# Side-chain replacements in a minibinder against nicotinamide-nucleotide amidase

The target is nicotinamide-nucleotide amidase from Actinomycetota, or possibly one domain of it.

Target sequence: MTADLIARLRELGQTVATAESLTAGMVAAELASVPGSSAVLRGGLIVYATELKTKLAGVDAGLLAEHGAVHPDVAAQLARGAGDRCAATWGLGLTGVAGPDPQDGVAPGTVYVAVAGPPGVEVRRLSLTGGRQAVREGSVTAVLDLLRDCLR

Starting binder sequence: MIVDESYIYYERNGRIHVVYFEASSGDDPRDIDNYKLEIYDDPNAEPTEEDREYAREFVRRFRR

The predicted pose of the binder on its target:
């Protein structure tokens, strides 16, 4: 599964990077678990605190002030920021509420995942069920599925 | 998991376009004809028929 993504990126001569909030590095770790991933995984940003989304990934501060961190445009800018900061072909962005408590009025299980690349940016809003760890794991699966769709 | 919404942003003719789907519409998210097009950075602008055809082809290609 993940090995197929790594193999496809290697075939294309392309690279990937991440900007992760709720998953806190789990996407990069999943990619890195595949032998040979050093050829395609550039690195990633863990932007757990809201202000770090601006400082490290370049997310517009006005957007964060107006809409908070859980928003499709934030995920899109995280994805572009990952690609830009890490000099990667593809950037992956994730922001959402793992739970158990809501955040800024947003229910647990609400997650935006984004993939930015040469053609543009796609963002998907997800409703994930289960506990905190299940939401984080589902987010990893979902953003890698989105990347897979973009690389077809 | 359920994908509630999908947004695809791209640049065309110096503008940012967004093609999107919202689950509240009740439409099938796998059917590209159920997606809507807006000129994201000028929401008062009307997409042309050429813009709409470009969007359909772009989404097919982007989701390959």
């Amino acid at each position: 599964m993940t090995a197929d993504l790594i193999a496809r990126l290697r075939e294309l001569g392309q690279t990937v990077a991440t900007a992760e909030s709720l998953t806190a590095g789990m996407v990069a770790a999943e990619l890195a678990s595949v032998p040979g991933s050093s050829a395609v995984l550039r690195g990633g940003l863990i932007v757990y605190a809201t202000e770090l989304k601006t400082k490290l990934a370049g997310v517009d501060a006005g957007l964060l002030a107006e809409h908070g961190a859980v928003h499709p445009d934030v995920a899109a800018q995280l994805a572009r920021g990952a690609g830009d900061r890490c000099a990667a072909t593809w950037g992956l962005g994730l922001t959402g509420v793992a739970g158990p408590d809501p955040q800024d009025g947003v229910a647990p299980g609400t997650v935006y995942v984004a993939v930015a690349g040469p053609p543009g940016v796609e963002v998907r809003r997800l409703s994930l069920t289960g506990g905190r760890q299940a939401v984080r794991e589902g987010s990893v699966t979902a953003v890698l599925d989105l990347l897979r769709d973009c690389l077809r | 998991m359920i994908v509630d919404e999908s947004y695809i942003y791209y640049e065309r003719n110096g503008r940012i376009h967004v093609v999107y789907f919202e689950a509240s519409s009740g439409d099938d998210p796998r059917d590209i004809d159920n997606y809507k097009l807006e000129i994201y950075d000028d929401p008062n602008a009307e997409p042309t028929e050429e813009d709409r055809e470009y969007a359909r082809e772009f989404v097919r290609r982007f989701r390959r």

All structures and effects described here are computed predictions, unverified by experiment.

## Ile8 to Arg, Tyr9 to Lys and Phe58 to Trp

Following Ile8 to Arg, Tyr9 to Lys and Phe58 to Trp, the binder is predicted to hold the target less tightly than the starting design, which remains the baseline.

In the binder's first strand, Ile8 packs against target Glu122. Tyr9 hydrogen-bonds to target Asp73, rests on Ala76, Val121 and Val123, and pairs its backbone with Val121. Phe58, in the binder's helix, lies against target Pro119. The mutant has no reliably placed complex. A flexible, charged lysine seems a poor substitute for a ring on nonpolar surface, but the three effects cannot be separated.

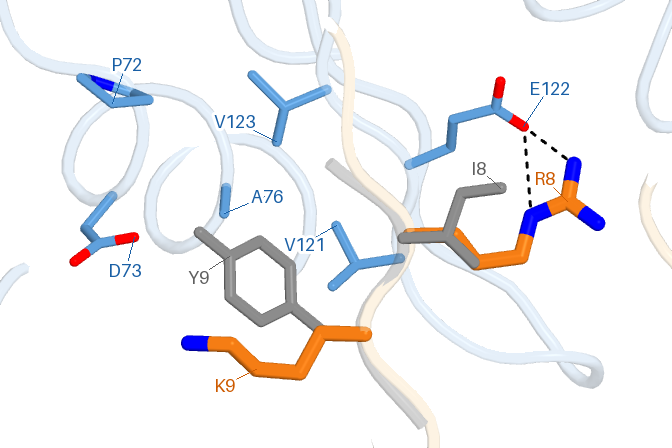
Tyr9 to Lys and Ile8 to Arg, with old side chains in gray, new ones in orange, and target Pro72, Asp73, Ala76 and Val121 to Val123 in blue. These views use one predicted model apiece and draw its polar contacts as dashes; the text follows the consensus of the predictions, so the two can differ.

## Tyr9 to Thr

When Tyr9 to Thr is modeled, the complex is strongly destabilized, and the baseline stands.

No dependable binding geometry emerges. Threonine suits a strand and keeps a hydroxyl, but it is probably too short to reach target Asp73 or cover Ala76, Val121 and Val123 as tyrosine does.

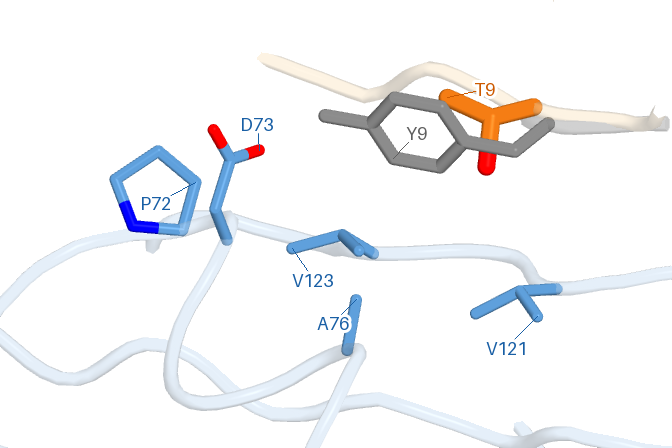
Tyr9 to Thr, with target Pro72, Asp73, Ala76, Val121 and Val123.

## Tyr10 to Met

Given Tyr10 to Met, the binder is expected to bind no differently, and the replacement is not kept.

Binder Tyr10 only grazes target Pro119, and methionine makes no lasting contact. Although next to Tyr9 in the strand, this position appears to contribute little to recognition.

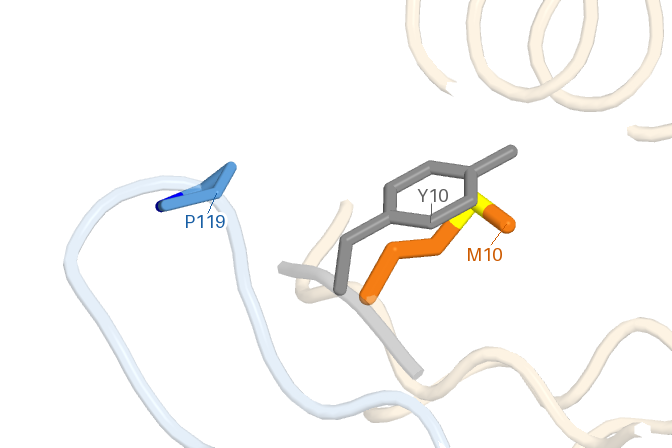
Tyr10 to Met, with target Pro119.

## Arg64 to Lys

The computed effect of Arg64 to Lys is neutral for binding, leaving the baseline as it is.

The binder's terminal arginine packs against target Arg152, whereas lysine merely brushes it. A contact between two positively charged chain ends is plausibly worth little.

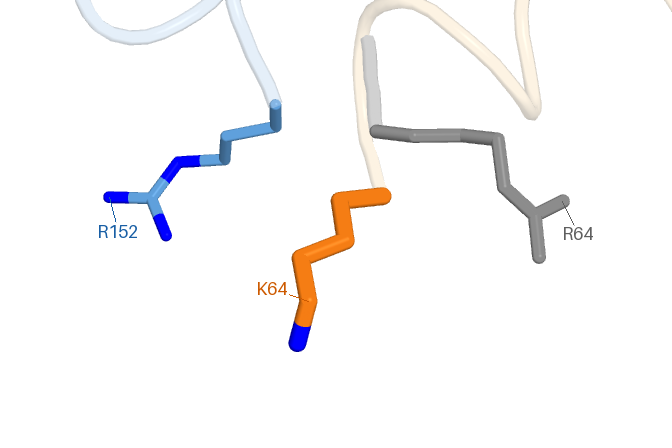
Arg64 to Lys beside target Arg152, with the old binder superimposed on the new pose.

## Met1 to Glu, Glu5 to Met and Ser6 to Pro

The prediction for Met1 to Glu, Glu5 to Met and Ser6 to Pro is, in short, much worse. The mutant is set aside.

Binder Met1 lies on target Leu126, Leu128 and Ala142. Glu5 makes both backbone hydrogen bonding and a salt bridge with target Arg125, and Ser6 hydrogen-bonds to target Glu122. The mutant's placement is uncertain, and each replacement offers a possible reason. Glutamate brings charge to a hydrophobic patch, methionine cannot form the salt bridge, and proline lacks the amide hydrogen needed for regular strand pairing.

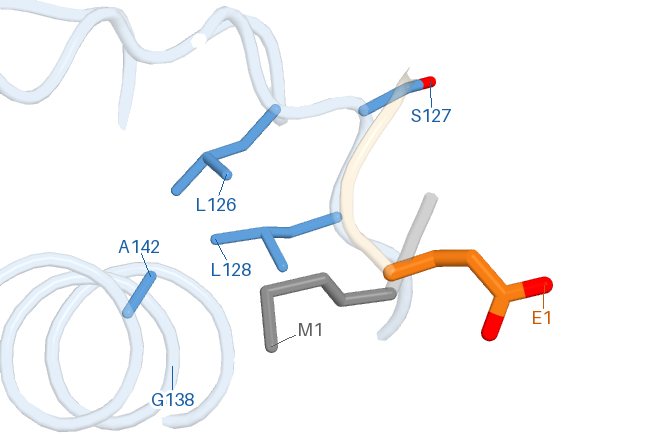
Met1 to Glu, with target Leu126, Ser127, Leu128, Gly138 and Ala142.

## Asp4 to Asn, Tyr9 to Met and Tyr10 to His

After Asp4 to Asn, Tyr9 to Met and Tyr10 to His, the binder is predicted to bind far more loosely, so the baseline is retained.

Binder Asp4 pairs with the backbone of target Arg125, packs against that residue and hydrogen-bonds to Ser127. Asparagine removes its charge, methionine removes the ring and hydroxyl at position 9, and histidine alters the marginal contact with target Pro119. The model finds no convincing complex. Loss of Tyr9 is a reasonable suspect, though it is not isolated here.

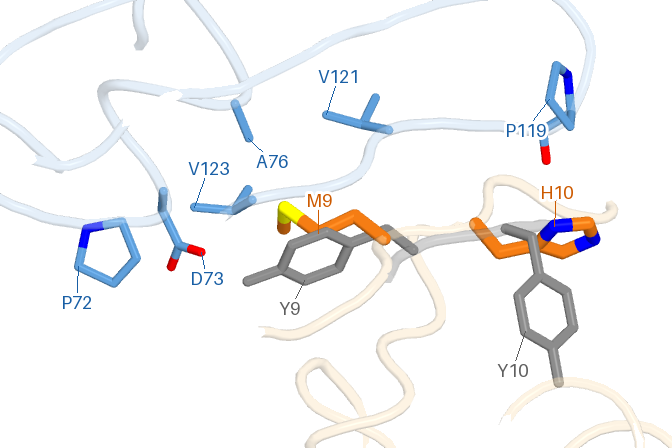
Tyr9 to Met and Tyr10 to His, with target Pro72, Asp73, Ala76, Pro119, Val121 and Val123.

## Tyr9 to Leu

Following Tyr9 to Leu, the binder is expected to bind less tightly, and tyrosine stays.

The docking is again unresolved. Leucine could in principle cover the target's valines, but it has neither a flat ring nor a donor for Asp73. Together with the threonine mutant, this suggests that neither hydrophobicity nor a hydroxyl alone is enough.

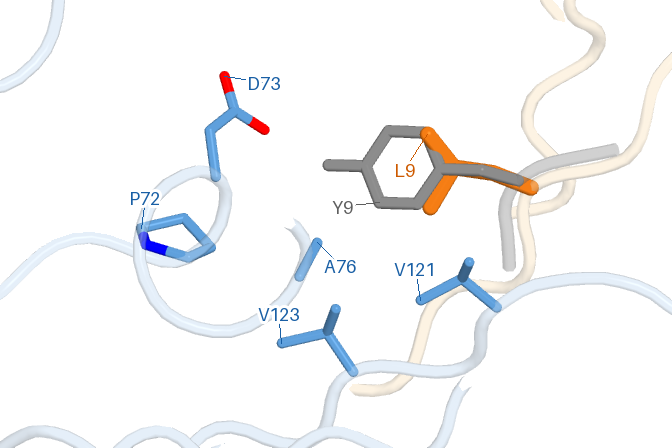
Tyr9 to Leu, with target Pro72, Asp73, Ala76, Val121 and Val123.

## Arg15 to Glu, Ser25 to Gly and Glu38 to Thr

Modeling Arg15 to Glu, Ser25 to Gly and Glu38 to Thr gives a less stable complex, and none is adopted.

These binder residues sit in the second strand, a loop and the third strand, respectively, and none touches the target consistently. Yet the mutant cannot be positioned with confidence. The contacts do not explain this, although an effect on the binder's own fold is possible.

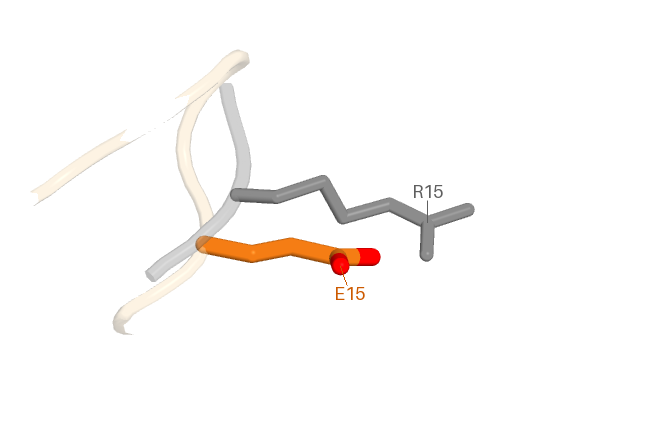
Arg15 to Glu, with no target residue near enough to be drawn.

## Tyr7 to Ile

With Tyr7 to Ile, the binder is predicted to bind better, and this mutant becomes the baseline.

Binder Tyr7 packs on target Pro72 and Val123 and pairs with the Val123 backbone. Isoleucine keeps the Pro72 contact and the pairing but loses the packing on Val123, while binder Ser6 loses its hydrogen bond to target Glu122. These losses do not account for a gain. Isoleucine's strong preference for strands may contribute.

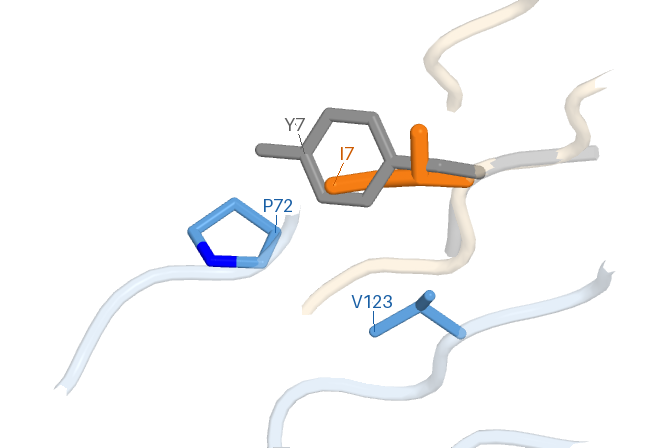
Tyr7 to Ile, with target Pro72 and Val123.

## Ile2 to Thr, Ser6 to Ile and Val18 to Arg

The predicted effect of Ile2 to Thr, Ser6 to Ile and Val18 to Arg is favorable for binding. All three enter the baseline.

Binder Thr2 preserves the backbone hydrogen bond that isoleucine makes with target Ser127. Ile6 packs against target Glu122, which serine only skims, while binder Phe62 loses its packing there. Position 18, in the second strand, has no steady target contact as either valine or arginine. A firmer first strand and the new packing could explain the gain, but no replacement can be credited individually.

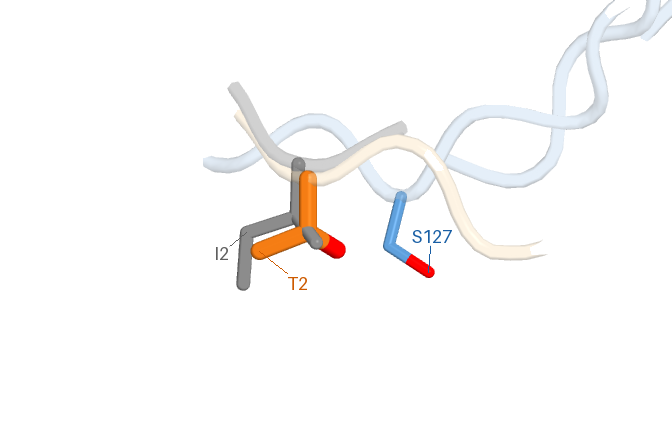
Ile2 to Thr, with target Ser127.

## Ile6 to Tyr, Tyr9 to Val and Tyr40 to Arg

Ile6 to Tyr, Tyr9 to Val and Tyr40 to Arg can be summed up as much worse in the model. The baseline is unchanged.

The mutant puts a bulky ring where binder Ile6 meets target Glu122, and it removes the hydroxyls of both Tyr9 and the loop residue Tyr40, which hydrogen-bond to target Asp73. No trustworthy arrangement results. Valine resembles threonine in shape and may likewise be too small for position 9.

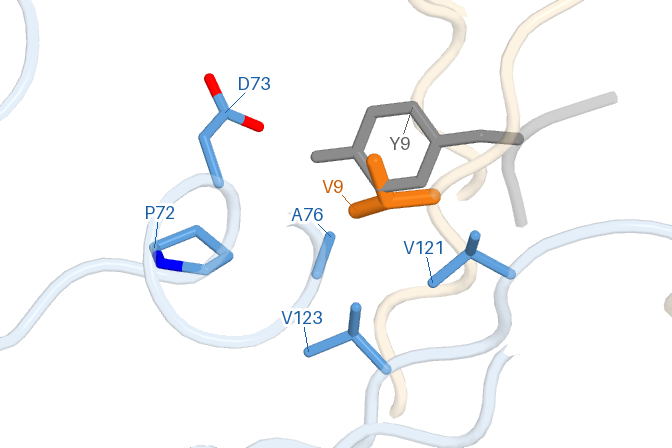
Tyr9 to Val, with target Pro72, Asp73, Ala76, Val121 and Val123.

## Asp4 to Tyr, Tyr40 to Asn and Arg64 to Ile

After Asp4 to Tyr, Tyr40 to Asn and Arg64 to Ile, the binder is expected to bind much more weakly, and the mutant is dropped.

In this baseline, binder Asp4 forms a salt bridge with target Arg125 in addition to its backbone pairing and its hydrogen bond to Ser127. Tyrosine gives these up and packs on target Arg124 instead. Asn40 loses the hydrogen bond to target Asp73. Ile64 exchanges a like-charge approach to target Arg152 for a backbone hydrogen bond.

Elsewhere, binder Arg18 gains a salt bridge to Asp73 and Phe62 regains Glu122. These additions apparently cannot offset the lost polar anchors.

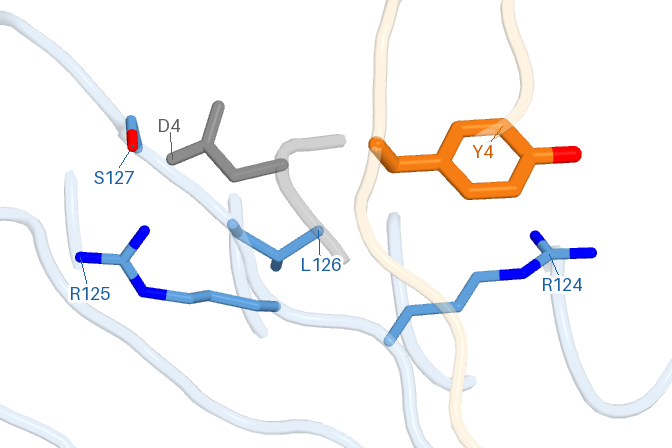
Asp4 to Tyr, with target Arg124, Arg125, Leu126 and Ser127.

## Arg64 to Trp

Following Arg64 to Trp, the binder is predicted to bind about as tightly as the baseline, which keeps its arginine.

Tryptophan removes the positive charge near target Arg152 but finds no steady partner, and binder Tyr9 loses its packing on target Val123. As with lysine, the terminal side chain seems to matter little.

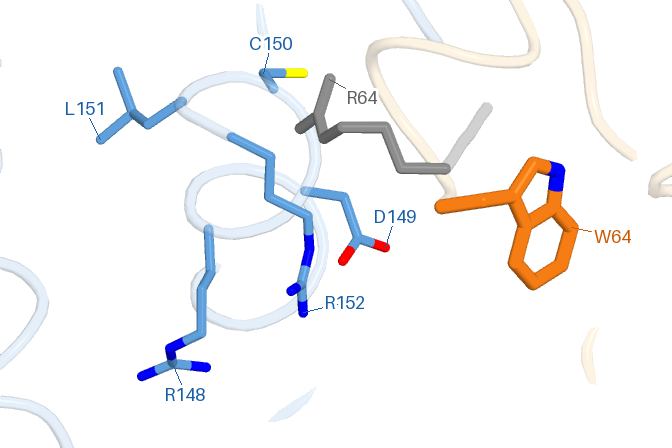
Arg64 to Trp, with target Arg148 through Arg152.

## Ile7 to Ala, Tyr40 to Arg and Arg63 to Lys

When Ile7 to Ala, Tyr40 to Arg and Arg63 to Lys are modeled, the complex is essentially unaffected. They are not carried forward.

Binder Ala7 keeps the backbone pairing with target Val123 but no longer reaches Pro72. Arg40 turns the hydrogen bond with target Asp73 into a salt bridge. Lys63, in the helix, reproduces arginine's salt bridge to target Glu122 and its proximity to the like-charged Arg124. Binder Phe62 gains packing on Glu122, while Tyr9 loses it on Val121. Gains and losses may cancel, and Arg40 appears tolerable in this setting.

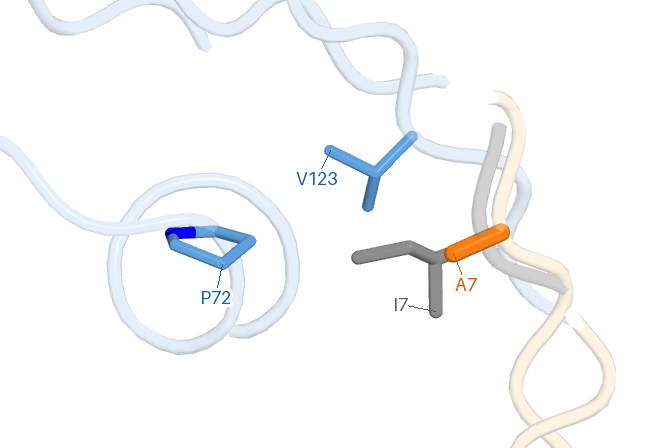
Ile7 to Ala, with target Pro72 and Val123.

## Val3 to Glu, Ile7 to Ser and Ile8 to Met

If the binder receives Val3 to Glu, Ile7 to Ser and Ile8 to Met, it is predicted to bind far worse. The baseline holds.

Binder Val3 packs on target Arg124 and Leu126, Ile7 on Pro72, and Ile8 on Glu122. The mutant has no well-defined bound position. Removing three β-branched, nonpolar residues at once may weaken both this packing and the strand that presents it.

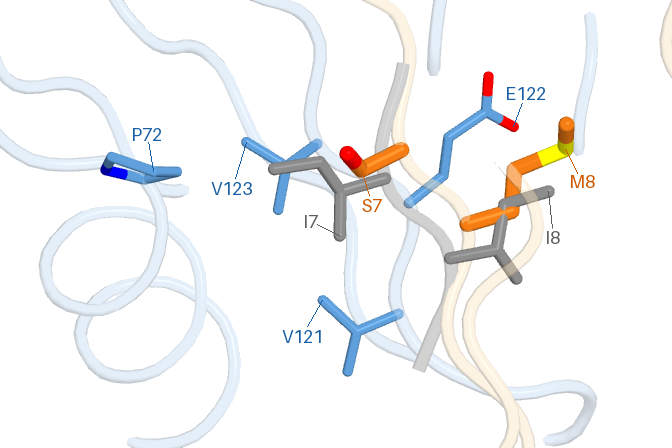
Ile7 to Ser and Ile8 to Met, with target Pro72, Val121, Glu122 and Val123.

## Asp4 to Lys, Ile8 to Arg and Tyr9 to Phe

The computed effect of Asp4 to Lys, Ile8 to Arg and Tyr9 to Phe is unfavorable for binding, so none is retained.

Binder Lys4 keeps the backbone pairing and packs on target Arg125 and Ser127, but it loses aspartate's salt bridge and side-chain hydrogen bond. Arg8 adds a salt bridge to its packing on target Glu122. Binder Arg63 meanwhile leaves Glu122 and Arg124, and Arg64 pairs with target Asp149, so the bridge to Glu122 merely changes hands.

Phe9 keeps the backbone pairing and the packing on target Ala76 and Val121, but loses Val123 and the hydrogen bond to Asp73. The ring may be enough to preserve docking, with the missing polar bonds at positions 4 and 9 plausibly explaining the decline.

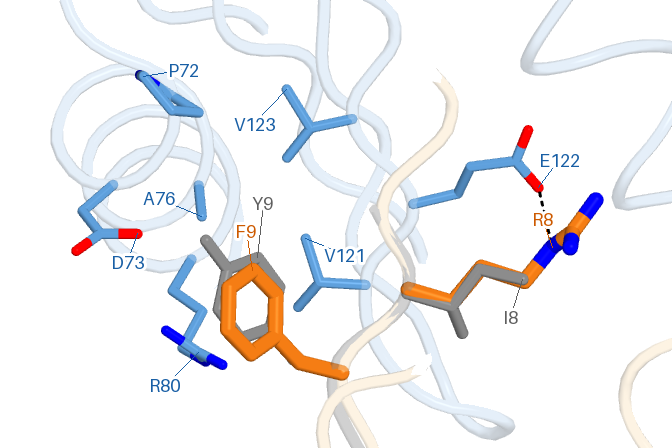
Tyr9 to Phe and Ile8 to Arg, with target Pro72, Asp73, Ala76, Arg80 and Val121 to Val123.

## Ile7 to Tyr, Pro29 to Leu and Tyr40 to Lys

For Ile7 to Tyr, Pro29 to Leu and Tyr40 to Lys, the predicted verdict is much better. The mutant becomes the baseline.

Binder Tyr7 recovers packing on target Val123 while keeping Pro72 and the backbone pairing. Lys40 forms a salt bridge with target Asp73 in place of a hydrogen bond. Loop position 29 makes no lasting target contact before or after. Binder Tyr9 gains packing on Asp73 and hydrogen bonds to the backbone of Pro72 and Asp73, while Phe58 leaves target Pro119.

A closer fit around Asp73 is a plausible cause, though no replacement is isolated. Since isoleucine is preferred at position 7 in the starting design, the value of tyrosine may depend on its surroundings.

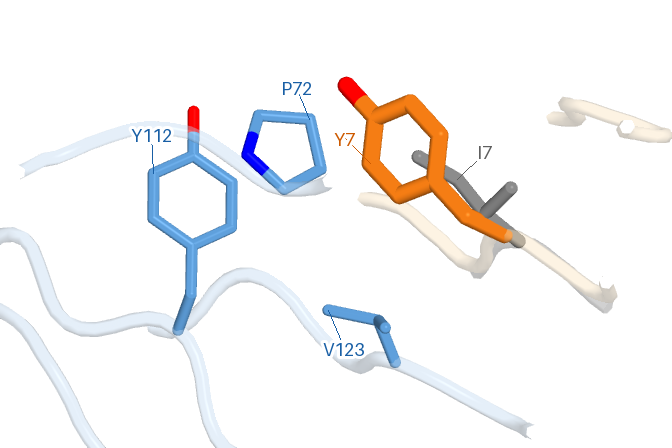
Ile7 to Tyr, with target Pro72, Tyr112 and Val123.

## The resulting binder

This last mutant is the best overall, with a confidently modeled interface and far better predicted binding than the start. It carries Ile2 to Thr, Ser6 to Ile, Val18 to Arg, Pro29 to Leu and Tyr40 to Lys.

Final binder sequence: MTVDEIYIYYERNGRIHRVYFEASSGDDLRDIDNYKLEIKDDPNAEPTEEDREYAREFVRRFRR

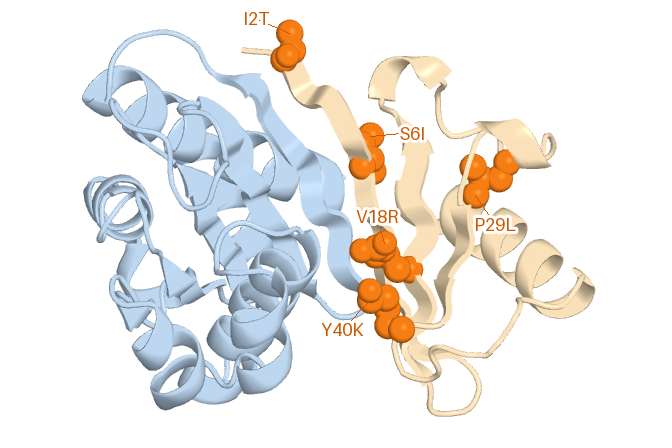
The whole final complex, with the target in pale blue, the binder in pale orange and side chains that differ from the start as orange spheres.

## What the target asks of a binder

The predictions favor a binder strand that pairs with the target's backbone from Val121 to Ser127. Tyrosine at binder position 9 has the clearest support: its ring covers target Ala76, Val121 and Val123, and it hydrogen-bonds at Pro72 and Asp73. Every mutant lacking it is predicted to bind worse. The same holds for Asp4, which engages target Arg125 and Ser127, although it is never replaced alone.

The best model supplies nonpolar packing along this strand, with Met1 on target Leu126, Leu128 and Ala142, Val3 on Arg124 and Leu126, Ile6 and Ile8 on Glu122, and Tyr or, in earlier baselines, Ile at position 7 on Pro72. From the helix, Phe62 covers target Pro119, Gly120 and Glu122. Positive side chains meet the target's acids, with Arg18 and Lys40 at Asp73 and Arg63 at Glu122. Binder positions 10 and 64 appear tolerant.

The predictions argue most directly against small or aliphatic residues at position 9. With less certainty, because the evidence comes from combined replacements, they also discourage removing the acid at position 4, placing charge at positions 1 and 3, and introducing proline into the pairing strand.